Designing a minibinder against a Streptomyces NucA/NucB protein

The target is a NucA/NucB deoxyribonuclease domain-containing protein from Streptomyces.

Target sequence: MRLPSSRPYPDEDEGTSSIAANIAKIQDSGPHHYGLKGKGSTLTRSTSDKNEKDNRNKACPKSRKRPPGKSCDEYPFARTNQGAARVARKDWGWAWVPEREQHQQGGFLSRFYKENRVLDGDRFWVDVRN

Starting binder: MEEVKEFIKKYLPKEIRMSLPGGITMTQPRSPAQLELMIKILKKFLKKAKSEEERELIRKAIRRAKRFKKLAKEEEEEEEEGGEEEER

This is the structural model for those sequences.
Amino acid sequence: MRLPSSRPYPDEDEGTSSIAANIAKIQDSGPHHYGLKGKGSTLTRSTSDKNEKDNRNKACPKSRKRPPGKSCDEYPFARTNQGAARVARKDWGWAWVPEREQHQQGGFLSRFYKENRVLDGDRFWVDVRN
Amino acid sequence: MEEVKEFIKKYLPKEIRMSLPGGITMTQPRSPAQLELMIKILKKFLKKAKSEEERELIRKAIRRAKRFKKLAKEEEEEEEEGGEEEER
């Protein structure tokens, strides 16, 4: 067990730990379990800028007052066909996560799509281990 | 030959796993379309290969990609198939 640092909350679970918790909650709560291998269907890559924008605006509207140091994280990811603009409310969600986590996640997602040649419509799974 | 080895290493695994910090792992199974594209690229490498060693490396990669393409199609159909090429 570790004592708290000089900040109110320790950061040993980094930014993606808050995002991982959000993904797990959303994957468990909806009837379709998008992206969860063994229970739901895959996510599919979307290369449509309009779809991405619509998903982000639905799940993370700018009218929502953002707490300092936090960013809105959505699942399924905006660059998928299973995002908030395309699926029933029960199958997507959002959470406030540390801003550093969100920035880091965005970079890794972009790299995943580009480096692995994830084409429009290609299927992929998201597994979270807490 | 280095270019060919890098292509094989990066693109011929049956599926791609990428782990992100914080316990998130993303897995992409190779689609039949992706594997078909990779076979076409490998055939281009084969035509330009300058040694039998390089040609053999590429031929082995093509055989592996064809096997993975067949398996990927079977997974999409849920059902297994009998025999391989002899059906058609």
């Amino acid at each position: 067990m570790r004592l708290p640092s000089s900040r109110p909350y320790p950061d040993e679970d980094e930014g993606t730990s808050s995002i991982a918790a959000n993904i797990a909650k959303i994957q468990d709560s909806g009837p379709h379990h998008y992206g969860l291998k063994g229970k739901g269907s895959t996510l599919t890559r979307s290369t449509s800028d309009k779809n991405e924008k619509d998903n982000r605006n639905k799940a993370c509207p700018k009218s929502r007052k953002r707490p300092p140091g936090k960013s809105c994280d959505e699942y399924p990811f905006a660059r998928t066909n299973q995002g908030a603009a395309r699926v029933a409310r029960k199958d997507w969600g959002w959470a406030w996560v540390p801003e550093r986590e969100q920035h880091q996640q965005g970079g890794f997602l972009s790299r995943f799509y580009k480096e692995n040649r994830v084409l429009d419509g290609d299927r992929f799974w998201v597994d979270v281990r807490n | 030959m280095e270019e060919v080895k890098e292509f094989i290493k990066k693109y011929l695994p049956k599926e791609i796993r990428m782990s992100l910090p914080g316990g998130i792992t993303m897995t992409q199974p190779r689609s039949p379309a992706q594997l078909e594209l990779m076979i076409k690229i490998l055939k281009k490498f084969l035509k330009k290969a300058k040694s039998e060693e390089e040609r053999e490396l590429i031929r082995k990669a093509i055989r592996r990609a064809k096997r993975f393409k067949k398996l990927a199609k079977e997974e999409e159909e849920e059902e297994e198939e009998g025999g391989e090429e002899e059906e058609r």

All structures and binding effects here are model predictions, and experiments might show something different.

What happens if we make Y11F in the binder's first helix? The swap is predicted to be harmless, and the starting design remains the reference, the best design so far. Both rings rest against target R117, so the hydroxyl seems dispensable. New hydrogen bonds from binder S31 and Q34 bring no net gain.

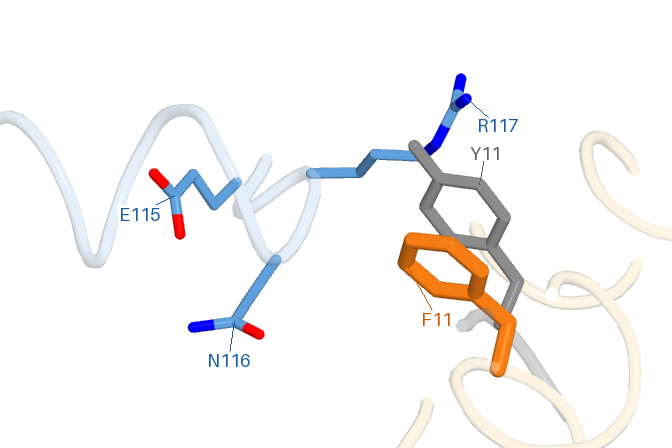
Y11F beside target E115, N116 and R117, with the old side chain gray, the new one orange and target residues blue. Dashes in these pictures mark polar contacts in a single prediction; the text follows the consensus of the predictions, so the two can differ.

How about Q34A, in the second helix? Predicted affinity is about the same, and the swap is not kept. The glutamine hydrogen-bonds to target D122 and the backbone of R117, while alanine makes no lasting contact. Those bonds may be worth little more than the bonds to water they replace.

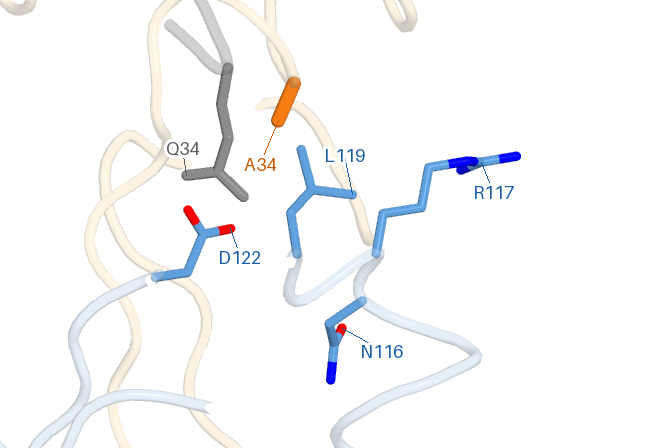
Q34A near target N116, R117, L119 and D122.

What does P21E do in the loop between the binder's two strands? It is strongly disfavored by the calculation and dropped. The proline lies against target F108, whereas the glutamate variant cannot be placed reliably on the target. Losing proline's rigidity could be responsible, as could putting a charge beside a nonpolar ring.

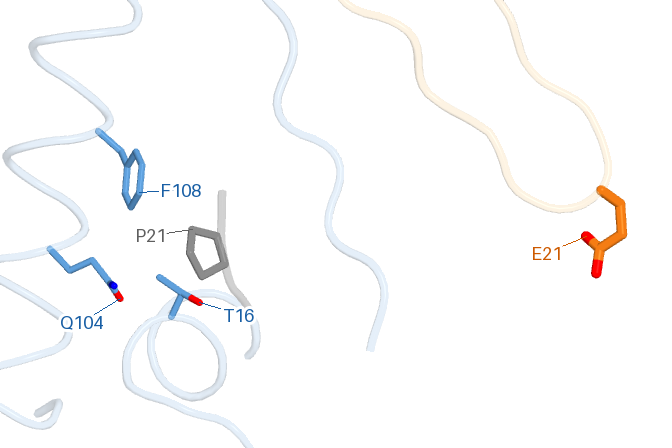
P21E laid onto the reference pose, with target T16, Q104 and F108.

Suppose we take P21Y, along with R30H in the loop after the second strand? The pair is predicted to bind far worse and is discarded. Before the swaps, P21 meets target F108 and R30 only grazes target N116; afterward, the pose is uncertain. Both replacements of P21 fare badly, hinting that proline shapes the turn, though R30H may contribute here.

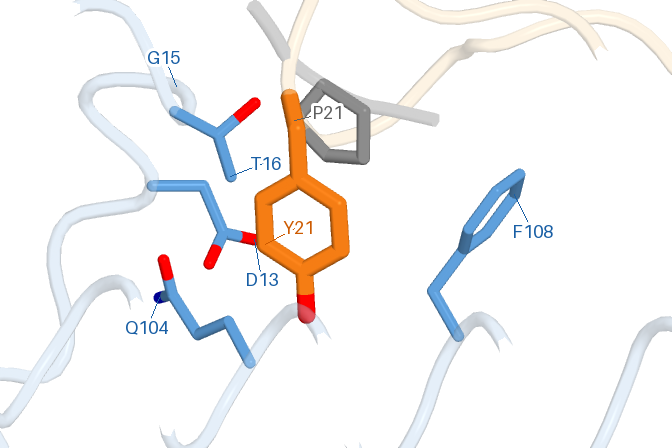
P21Y with target D13, G15, T16, Q104 and F108.

And G23A, at the start of the second strand? Predicted affinity is much lower, so glycine stays. Its backbone hydrogen-bonds to that of target R129, and with alanine no dependable pose emerges. The position may need a backbone shape that glycine adopts easily, or lack room for a methyl group.

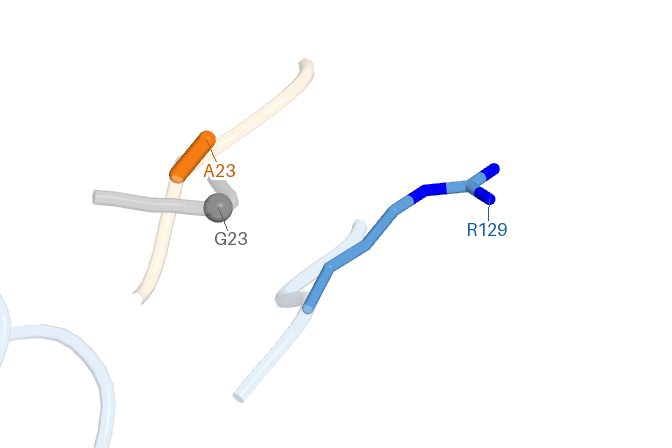
G23A beside target R129.

What follows from making I24F and Q28R together on that strand? The result is about level by the score, and neither is kept. Isoleucine touches target A20 and I23, while phenylalanine reaches a wider patch including F77, F108 and V126. Arginine stays against target V118 and turns a hydrogen bond with D122 into a salt bridge. Elsewhere, binder P21 leaves target F108 and binder G23 loses its backbone bond, which may offset the gains.

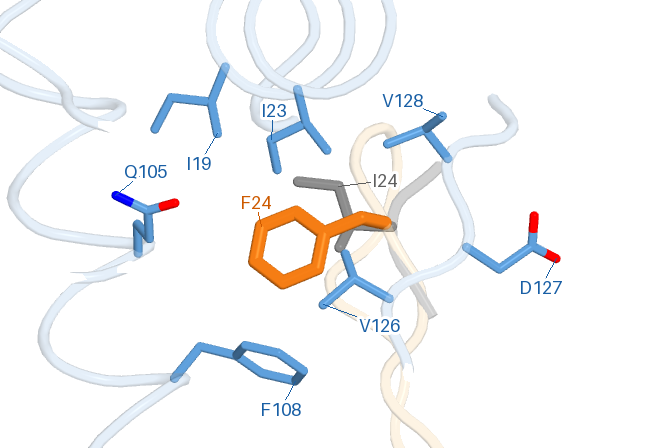
I24F among target I19, I23, Q105, F108, V126, D127 and V128.

What would you expect from Q28F alone? It is predicted to bind better and becomes the reference. Glutamine touches target V118 and hydrogen-bonds to D122; phenylalanine gives up that bond and settles among target F112, Y113, V118 and F124. Burying a ring in this largely aromatic pocket probably outweighs the lost polar contact.

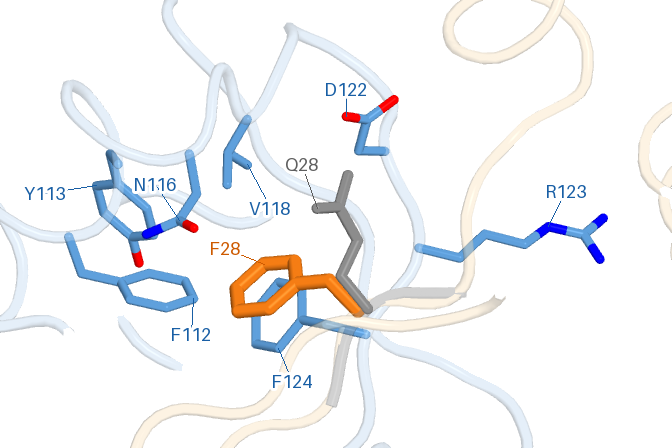
Q28F with target F112, Y113, V118, F124 and their neighbors.

Where does Q34L take us, paired with E86I in the third helix? Predicted affinity hardly moves, and the reference stands. Leucine loses the hydrogen bond to target D122, and isoleucine loses a glancing touch on target H32. As with Q34A, the glutamine appears to contribute little.

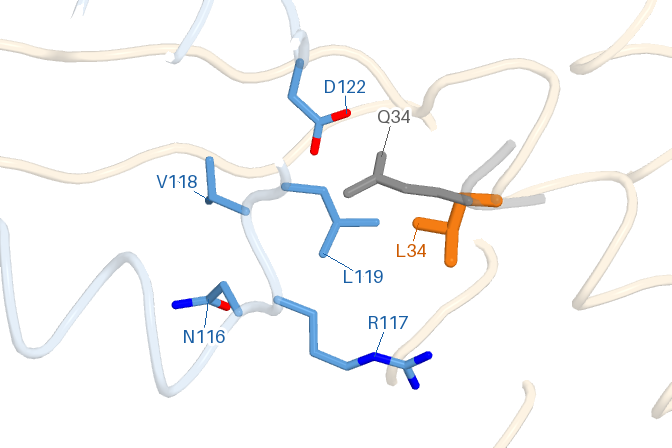
Q34L near target N116, R117, V118, L119 and D122.

How does S19R fare on the first strand? This step is predicted to be harmless, but is not adopted. Serine just brushes target Y9, while arginine brings its positive charge near target R129. A long, flexible side chain in water may soften that repulsion.

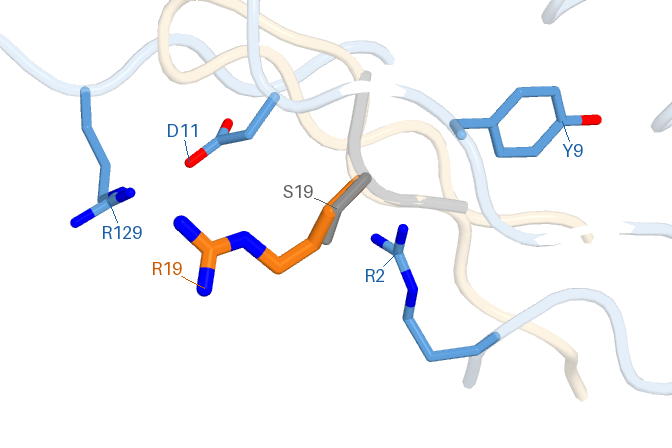
S19R with target R2, Y9, D11 and R129.

What if E6R reverses a charge on the first helix? The calculation has no real preference, so E6 stays. Neither side chain holds a contact with the target, and binder P21 slips away from target Q104 at no apparent cost.

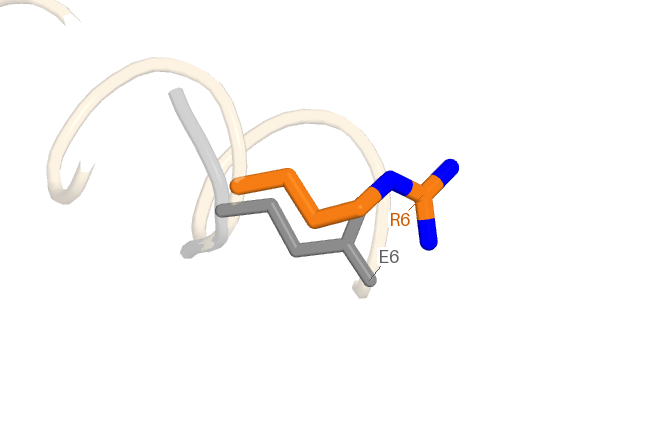
E6R with the old binder laid onto the new pose and no target residue close enough to draw.

How do M18E on the first strand and Q34S on the second helix work out? Together they are predicted to be helpful, and both enter the reference. Glutamate keeps methionine's contacts with target F108 and F112 and adds a hydrogen bond to N116, despite the like charge of target E115 nearby. Serine bonds to the backbone of target R117, replacing glutamine's bond to D122. The pose also shifts, bringing binder M26 onto target F108 and F112 and taking binder P21 off the target. We cannot credit either swap alone.

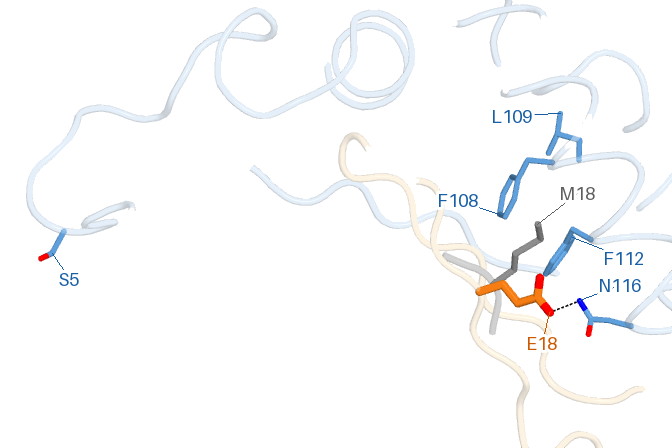
M18E with target S5, F108, L109, F112 and N116.

What about E18N with L20I, both on the first strand? The variant is far inferior by the score and is set aside. In the reference, E18 meets target F108, F112 and N116, and L20 lies on target Q105 and F108; the variant has no trustworthy pose. Shorter reach at 18 or branching near the backbone at 20 could spoil the fit, but this step cannot separate them.

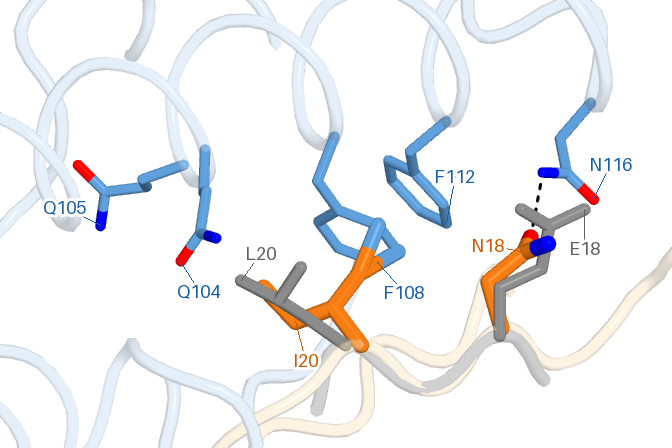
E18N and L20I with target Q104, Q105, F108, F112 and N116.

What comes of M38D in the second helix? It is predicted to bind about as well, and is not carried forward. Methionine has no steady partner on the target, whereas aspartate forms a salt bridge with target R117. The cost of drawing charges away from water may cancel their attraction.

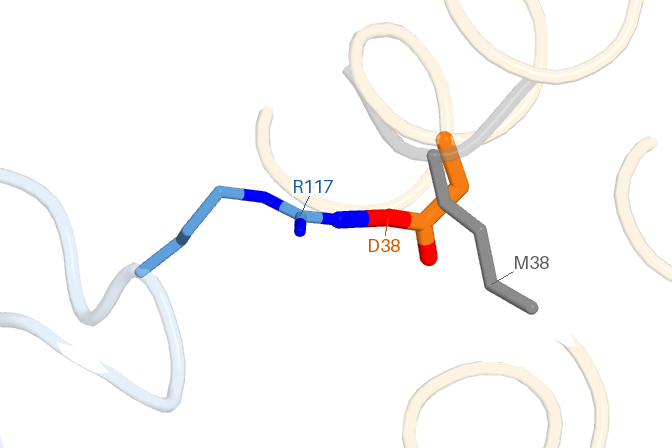
M38D beside target R117.

And P13L, in the loop after the first helix? Predicted affinity is much higher, making this the new reference. Neither residue keeps contact with the target. Elsewhere, binder R30 gains a hydrogen bond to the backbone of target N116, and binder Y11 loses one to that of target E115. A freer loop might seat the binder better, but the contacts do not explain so large a gain.

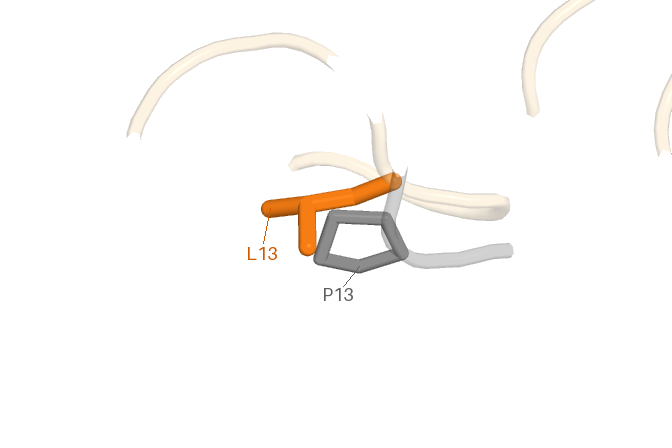
P13L, with no target residue close enough to draw.

Suppose we combine I16L on the first strand with E79L on the third helix? The pair is predicted to be very harmful and is rejected. Position 16 still touches target N116, but position 79 loses its salt bridge to target R123. Binder R30 and S34 also lose their bonds to the target backbone. These polar losses plausibly matter, though neither swap can be blamed alone.

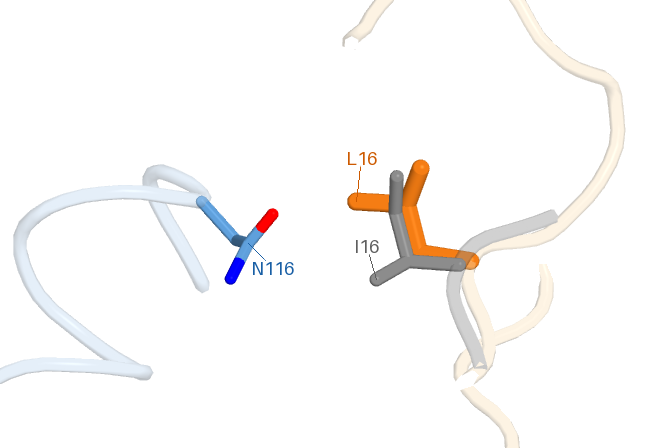
I16L beside target N116.

How does F28L compare, back on the second strand? It is disfavored by the calculation, so phenylalanine remains. Leucine keeps target F112 and V118 and reaches F124, but lets go of N116 and D122. Binder I16 and S34 lose contacts too. The pocket seems to reward a broad ring beyond mere hydrophobicity.

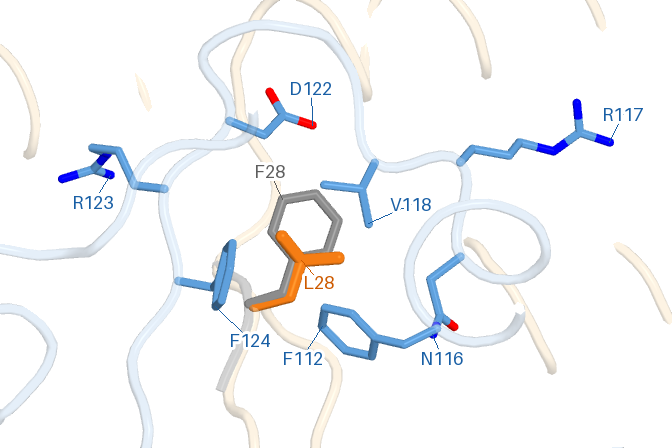
F28L with target F112, N116, V118, D122, F124 and their neighbors.

What happens when I24V trims a carbon from the same strand? Predicted affinity is essentially unchanged, and the reference holds. Valine retains target A20 and I23 but no longer reaches I19, suggesting that this extra contact adds little.

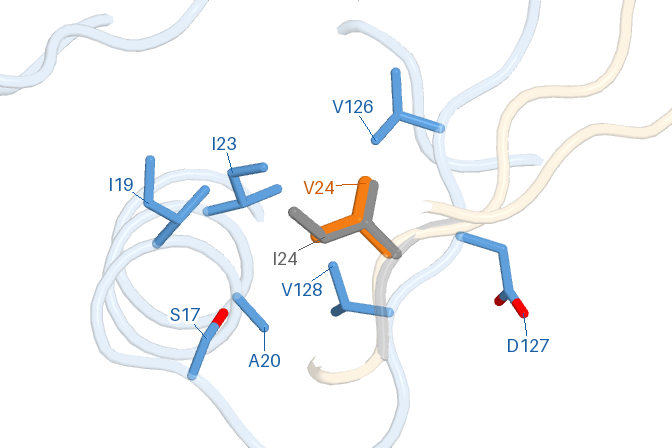
I24V with target I19, A20, I23 and their neighbors.

And M26G, two positions along? It is predicted to bind far worse and is not kept. Methionine nestles among target F77, F108, L109, F112 and F124, and without it the binder finds no convincing placement. Glycine probably leaves that hydrophobic hollow empty and may loosen the strand as well.

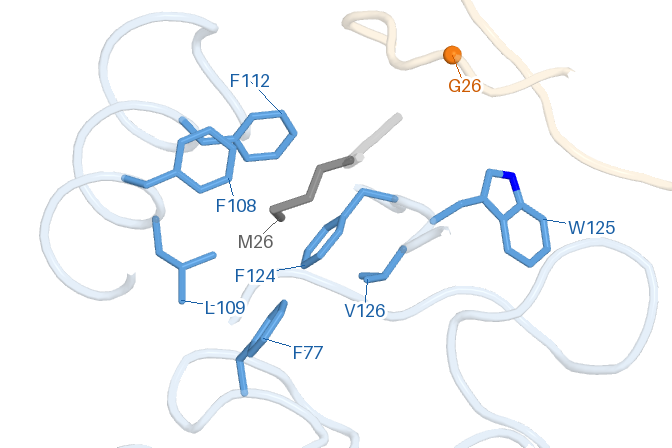
M26G laid onto the reference pose, with target F77, F108, L109, F112, F124, W125 and V126.

The best design carries P13L, M18E, Q28F and Q34S. It is predicted to bind far better than the start, with a confidently modelled interface.

Final binder: MEEVKEFIKKYLLKEIRESLPGGITMTFPRSPASLELMIKILKKFLKKAKSEEERELIRKAIRRAKRFKKLAKEEEEEEEEGGEEEER

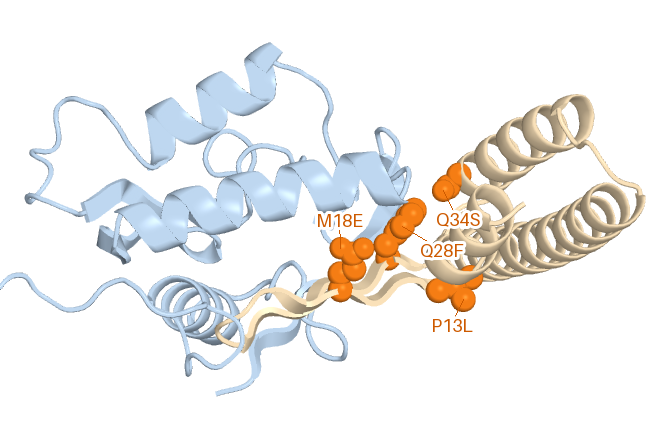
The final complex, with the target pale blue, the binder pale orange and the changed side chains as orange spheres.

So what does this target want? The predictions favor a binder strand whose G23, T25 and T27 pair backbone to backbone with target R129, D127 and W125. That strand supplies the main nonpolar side chains: methionine at 26 for the target's hydrophobic hollow, an aromatic ring at 28 against target F112 and V118, and a hydrophobic residue of more flexible size at 24. Alongside it, binder E18 and L20 cover target F108, while binder E18, R30 and S34 hydrogen-bond around target N116 and R117. Leucine is favored over proline at binder position 13, although it makes no steady contact.

The predictions argue against replacing binder G23, stripping M26 or shrinking F28, and against the pairs E18N with L20I and I16L with E79L. Binder P21 also looks worth keeping, though it was varied only in the starting design. New salt bridges at binder positions 28 and 38 come with no predicted gain, so an added contact does not by itself make a better design.